# Minibinder variants against a YCII-related domain-containing protein

Target, a YCII-related domain-containing protein from Pseudomonadota: MQFMLIFNETATDFEQRVNPATAPAYWDAWTAYIGAMGQAGVIVHGNGLQEPHHGTQVQIRDGKRVIHDGPYADSKEHLGGYFVIEVPGLDQALEWAARSPNATTGTTEVRPVLVMTPST

Starting minibinder, 92 residues: MSKEEKKKIQLEFLKKNQKKFEKKFREAGVSDEDIKELFEGLFELLKEAAEDAEIYQHQPVFAMFLANKGQKPEAFDFLADVIKQIAEAPNQ

The site is largely a helical surface of the target, running from P24 to Q39. On binder helix 3, Y56, Q57, Q59 and P60 gather around target W27, and Q59 hydrogen-bonds to the W27 backbone, D28 and T31. Further along, binder A63 rests on target T31 and I34, and M64 reaches target I43 and F83. From helix 4, binder F76 covers target T31, I34 and G35.

All structures and binding outcomes described here are computed predictions, not measurements. Each candidate carries mutations in the binder and is compared with the reference, the best design up to that point.

## Helix 3 and the following loop

With A67->E/K72->R, the binder is predicted to hold the target far more loosely. Binder A67 originally grazes target I34, G38 and I43, and loop residue K72 skims target Q39. The candidate has no reliable bound arrangement. A carboxylate may be costly beside that nonpolar patch, but the effects of the two mutations cannot be separated. The start remains the reference.

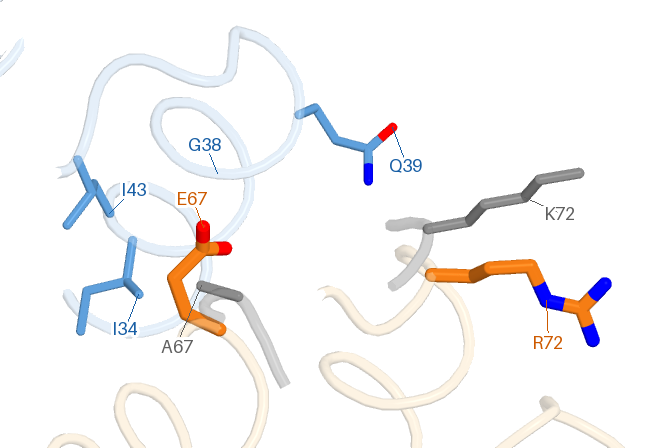
A67->E/K72->R, with old side chains in gray, new ones in orange, and target I34, G38, Q39 and I43 in blue. These views use one predicted model apiece and draw its polar contacts as dashes; the text follows the consensus of the predictions, so the two can differ.

The modelled effect of Y56->L/A63->W is to reduce binding sharply. In the reference, Y56 lies against target P24 and W27, and A63 against target T31 and I34. The candidate cannot be placed with confidence. Losing an aromatic ring at one position and forcing an indole into the space of a methyl group at the other could both contribute.

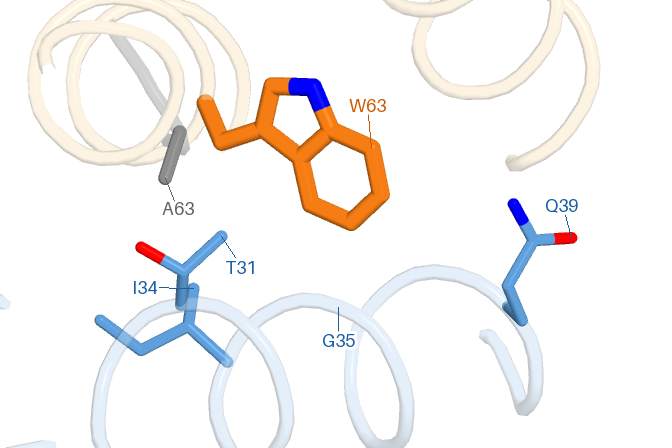
A63->W beside target T31, I34, G35 and Q39.

When P60->K/K72->R is introduced, the predicted complex is much weaker. The compact ring of binder P60, which sits on target W27, gives way to a long, charged chain, and no dependable binding geometry emerges. That exchange is a plausible cause, although K72->R, near target Q39, is never tested alone and may share responsibility.

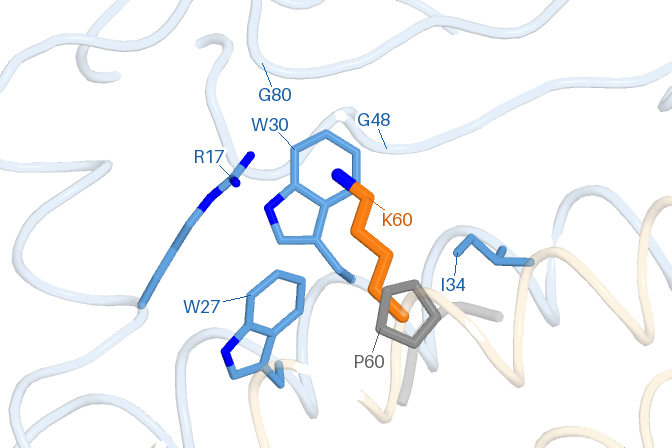
P60->K among target R17, W27, W30 and I34.

## Helix 4 opposite target D28 and T31

When A80->M is applied, contact with the target is expected to strengthen greatly. Alanine only just reaches target D28, whereas methionine packs against both D28 and T31. Its flexible, nonpolar chain probably fills space that alanine leaves open. Elsewhere, binder P73 gains contact with target Q39, and Q59 stops packing against target W27. This candidate becomes the reference.

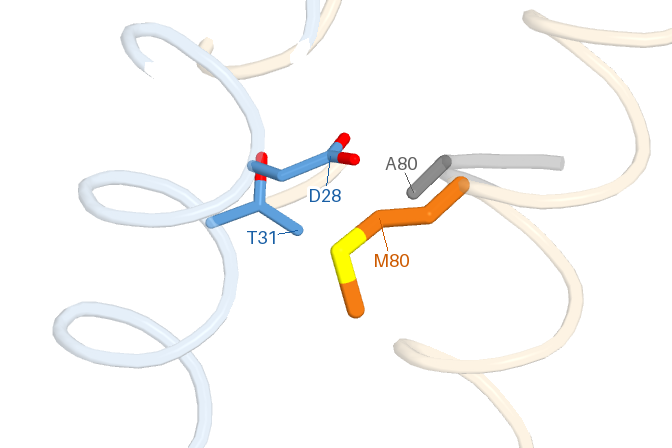
A80->M opposite target D28 and T31.

Relative to the new reference, M80->Q is predicted to disfavor complex formation. Glutamine still lies against target D28 and T31 and adds a hydrogen bond to the D28 backbone. Binder Q59 regains its packing with target W27, while A53 loses contact with target V18. The added bond apparently does not repay the cost of taking a polar amide out of water, and M80 stays.

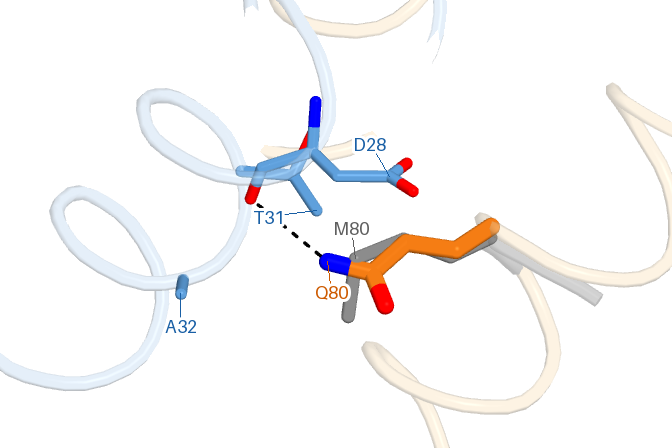
M80->Q with target D28, T31 and A32.

## Helix 3 opposite target I34

With A63->L, the binder is modelled as binding far more loosely. The alanine methyl group fits against target T31 and I34, but with leucine the binder finds no well-defined position. This single mutation suggests that the helices approach too closely here for a larger side chain, consistent with the earlier candidate containing W63.

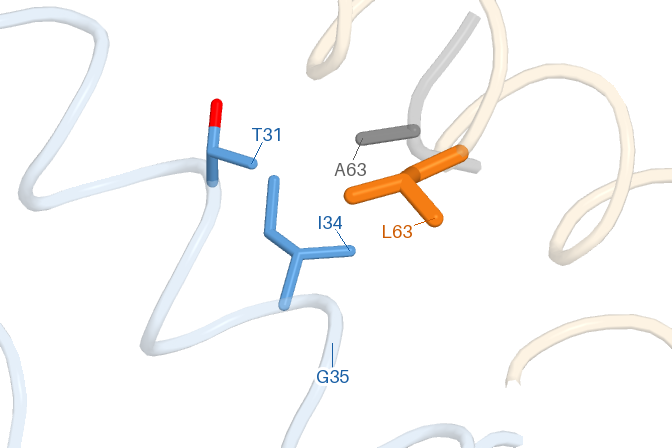
A63->L facing target T31, I34 and G35.

The computed effect of A67->L is a large reduction in binding. Where alanine brushes target I34, G38 and I43, leucine presses against I34 and G38, but binder A63 loses its contact with target T31. The extra bulk may prop the helices apart, so that closer contact at one position spoils the fit a turn away. A67 is retained.

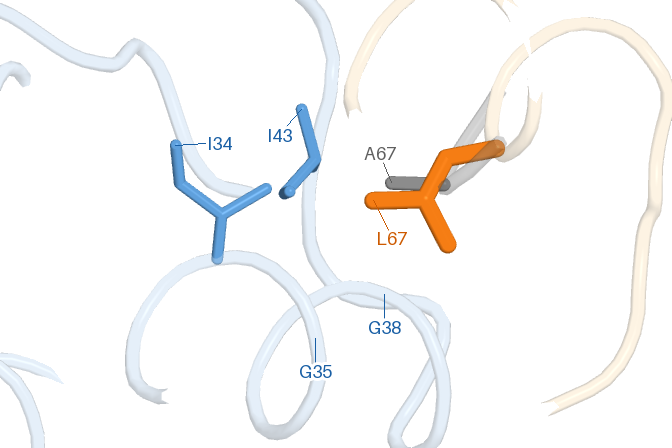
A67->L near target I34, G35, G38 and I43.

## Helix 4 and its surroundings

When F78->A is introduced, the predicted complex is tighter. Neither side chain makes lasting contact with the target, and the contacts of binder A53 with target V18 and of P73 with target Q39 disappear. The contacts do not explain the gain. The candidate, carrying A78 and M80, becomes the reference.

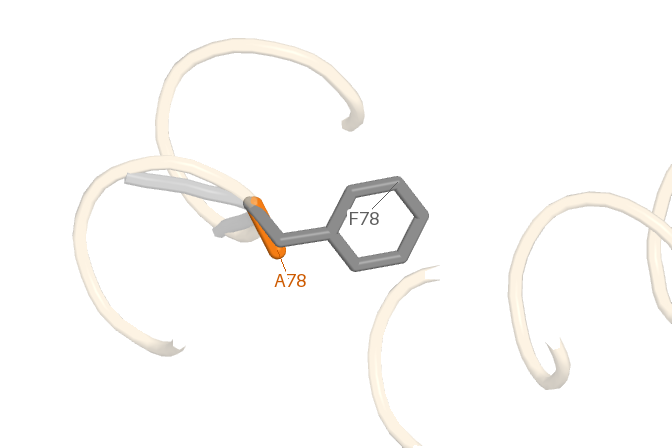
F78->A, with no target residue close enough to be drawn.

When M80->W is applied, the association is expected to weaken greatly. Methionine lies across target D28 and T31, whereas the tryptophan candidate yields no trustworthy model of the complex. A broad, rigid indole is probably more than this space can accept, even though it is hydrophobic.

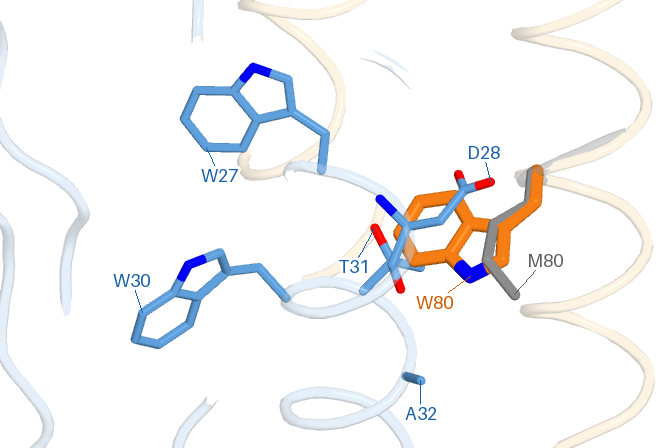
M80->W laid onto the earlier design's pose, with target W27, D28, W30, T31 and A32.

Relative to the reference, Q57->H/F76->I is predicted to disfavor complex formation strongly. H57 keeps the glutamine's contact with target W27 and adds a hydrogen bond to target E51. I76, like phenylalanine, meets target T31 and G35. Binder Q59 and P73 also gain packing against target T31 and Q39, respectively. These contacts do not account for the loss, and the pair is not carried forward.

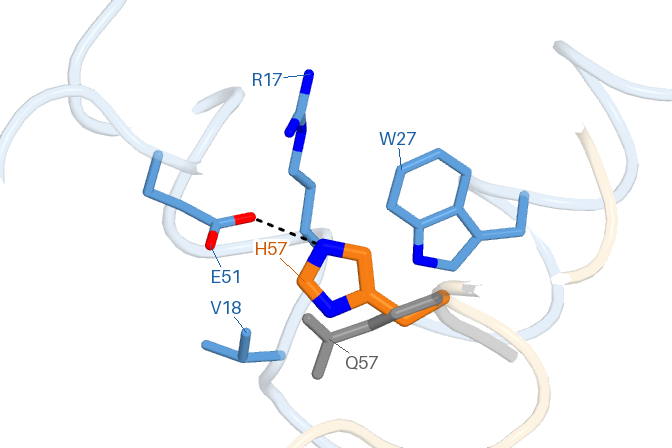
Q57->H with target R17, V18, W27 and E51.

With F76->L alone, predicted binding is far looser. Leucine touches the same target residues as phenylalanine, T31 and G35, so the difference may lie in shape. Glycine leaves a flat patch on a helix, which an aromatic ring plausibly covers better than a branched aliphatic chain. The same reasoning could apply to the preceding candidate's I76.

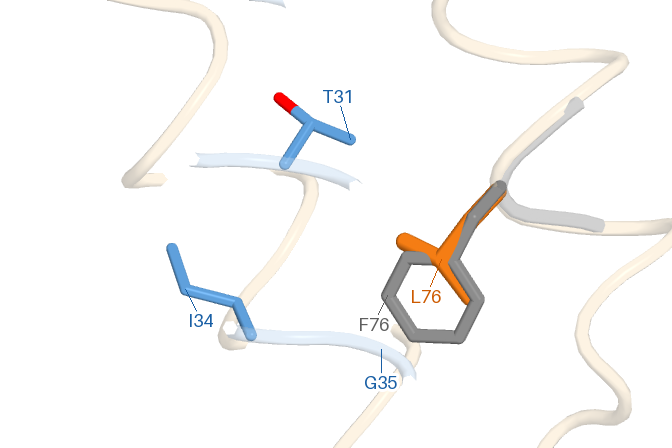
F76->L over target T31, I34 and G35.

The modelled effect of M80->R is to reduce binding substantially. Arginine preserves the packing against target D28 and T31, while binder Q59 and P73 gain packing with target T31 and Q39. No salt bridge to D28 appears, however, so the bulky, charged group may be partly buried without compensation.

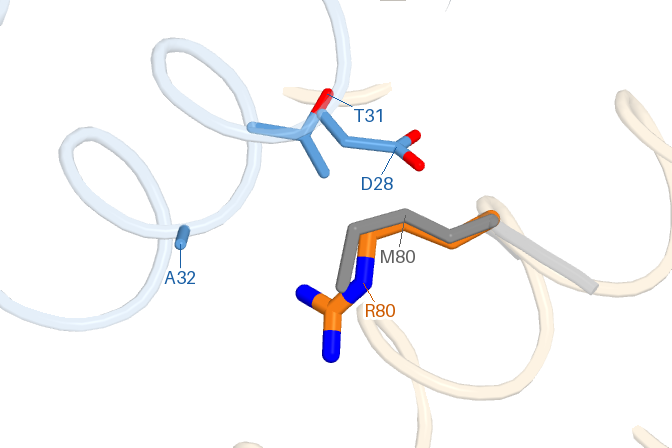
M80->R beside target D28, T31 and A32.

When M80->K is introduced, the computed complex is weaker. Lysine also rests on target D28 and T31, and binder P73 picks up target Q39, but Q59 loses its hydrogen bond to the target W27 backbone. Together, the variants at position 80 suggest a preference for a flexible, nonpolar chain of moderate size, despite the acidic neighbor.

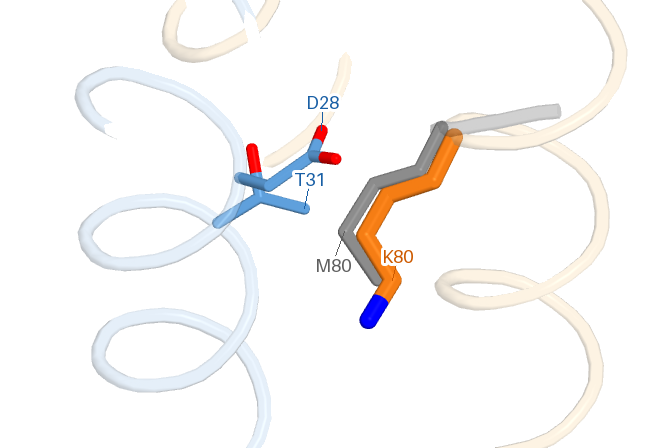
M80->K against target D28 and T31.

## Around target W27 and D28

When Y56->V is applied, contact with the target is expected to weaken severely. Tyrosine spans target P24 and W27, whereas valine reaches only W27. Aromatic rings pack well against proline, so the lost P24 contact is a likely cause. Valine's lower helix propensity may add to it.

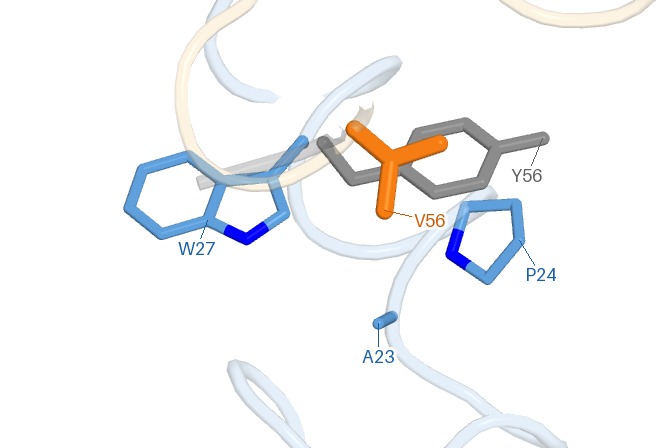
Y56->V near target A23, P24 and W27.

Relative to the reference, Y56->L/Q59->H is predicted to make complex formation much less favorable. The mutations replace both the ring lying on target P24 and W27 and the amide bonded to target D28, T31 and the W27 backbone. The candidate's placement is too uncertain to assign new contacts. Histidine may be unable to reproduce glutamine's bonding geometry, but either mutation could be responsible.

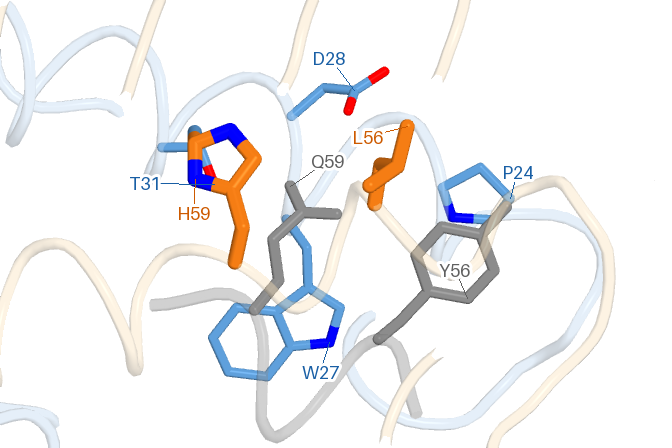
Y56->L/Q59->H with target P24, W27, D28 and T31.

With P60->N/M80->Q, the binder is modelled as holding the target far more loosely. N60 keeps the proline's contact with target W27, against which binder Q59 now packs too. Q80 again meets target D28 and T31 and bonds to the D28 backbone. M80->Q alone costs less on an earlier reference, which suggests, without proving, that replacing the nonpolar proline ring adds to the loss.

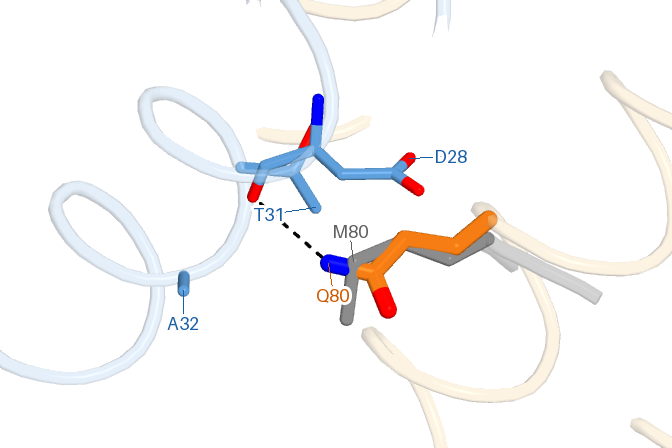
M80->Q opposite target D28, T31 and A32.

The computed effect of D52->S/K84->H is to boost binding. Neither original residue contacts the target consistently. S52 now lightly touches target P20, and H84 hydrogen-bonds to target D28. Binder A53 and P73 also recover their contacts with target V18 and Q39. The new bond and the wider contact area could both help, though neither mutation is tested alone. This candidate becomes the reference.

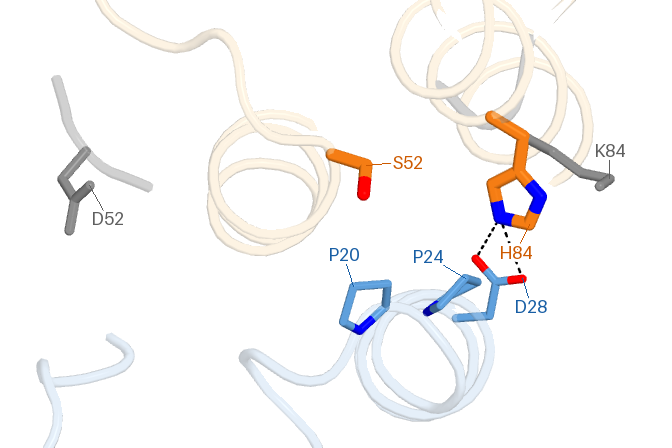
D52->S/K84->H with target P20, P24 and D28.

## The whole interface

The best design of the series carries D52->S/F78->A/A80->M/K84->H. It is predicted to bind far better than the start, with a confidently modelled interface.

Final sequence: MSKEEKKKIQLEFLKKNQKKFEKKFREAGVSDEDIKELFEGLFELLKEAAESAEIYQHQPVFAMFLANKGQKPEAFDALMDVIHQIAEAPNQ

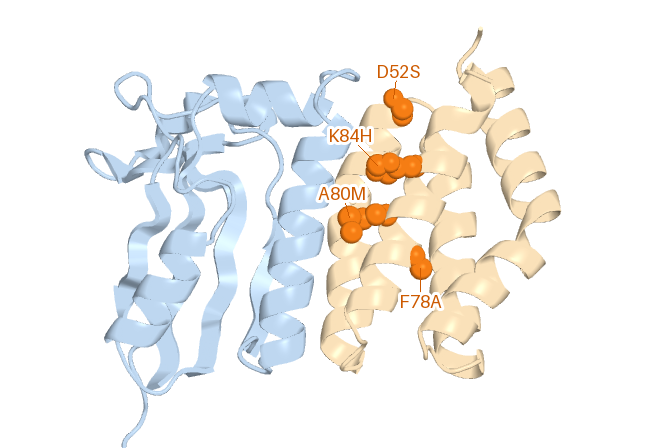
The final complex, with the target in pale blue, the binder in pale orange, and side chains that differ from the start as orange spheres.

The predictions favor a binder that surrounds target W27 and lies close along the helix bearing T31, I34 and G35. On binder helix 3, that means an aromatic Y56 reaching target P24, and small alanines at 63 and 67. Q57 and P60 against target W27, and the hydrogen-bonding Q59, are kept, although they are only mutated alongside other positions. M64 supplies nonpolar contact with target I34, I43 and F83 but is untested.

On helix 4, the predictions favor phenylalanine at 76 over target G35, and methionine at 80 against target D28 and T31. They also favor alanine over phenylalanine at 78, away from the interface, and the pairing of S52 with an H84 that bonds to target D28. They disfavor added bulk at 63 and 67, branched aliphatic replacements for the rings at 56 and 76, and very small, polar, charged or oversized side chains at 80.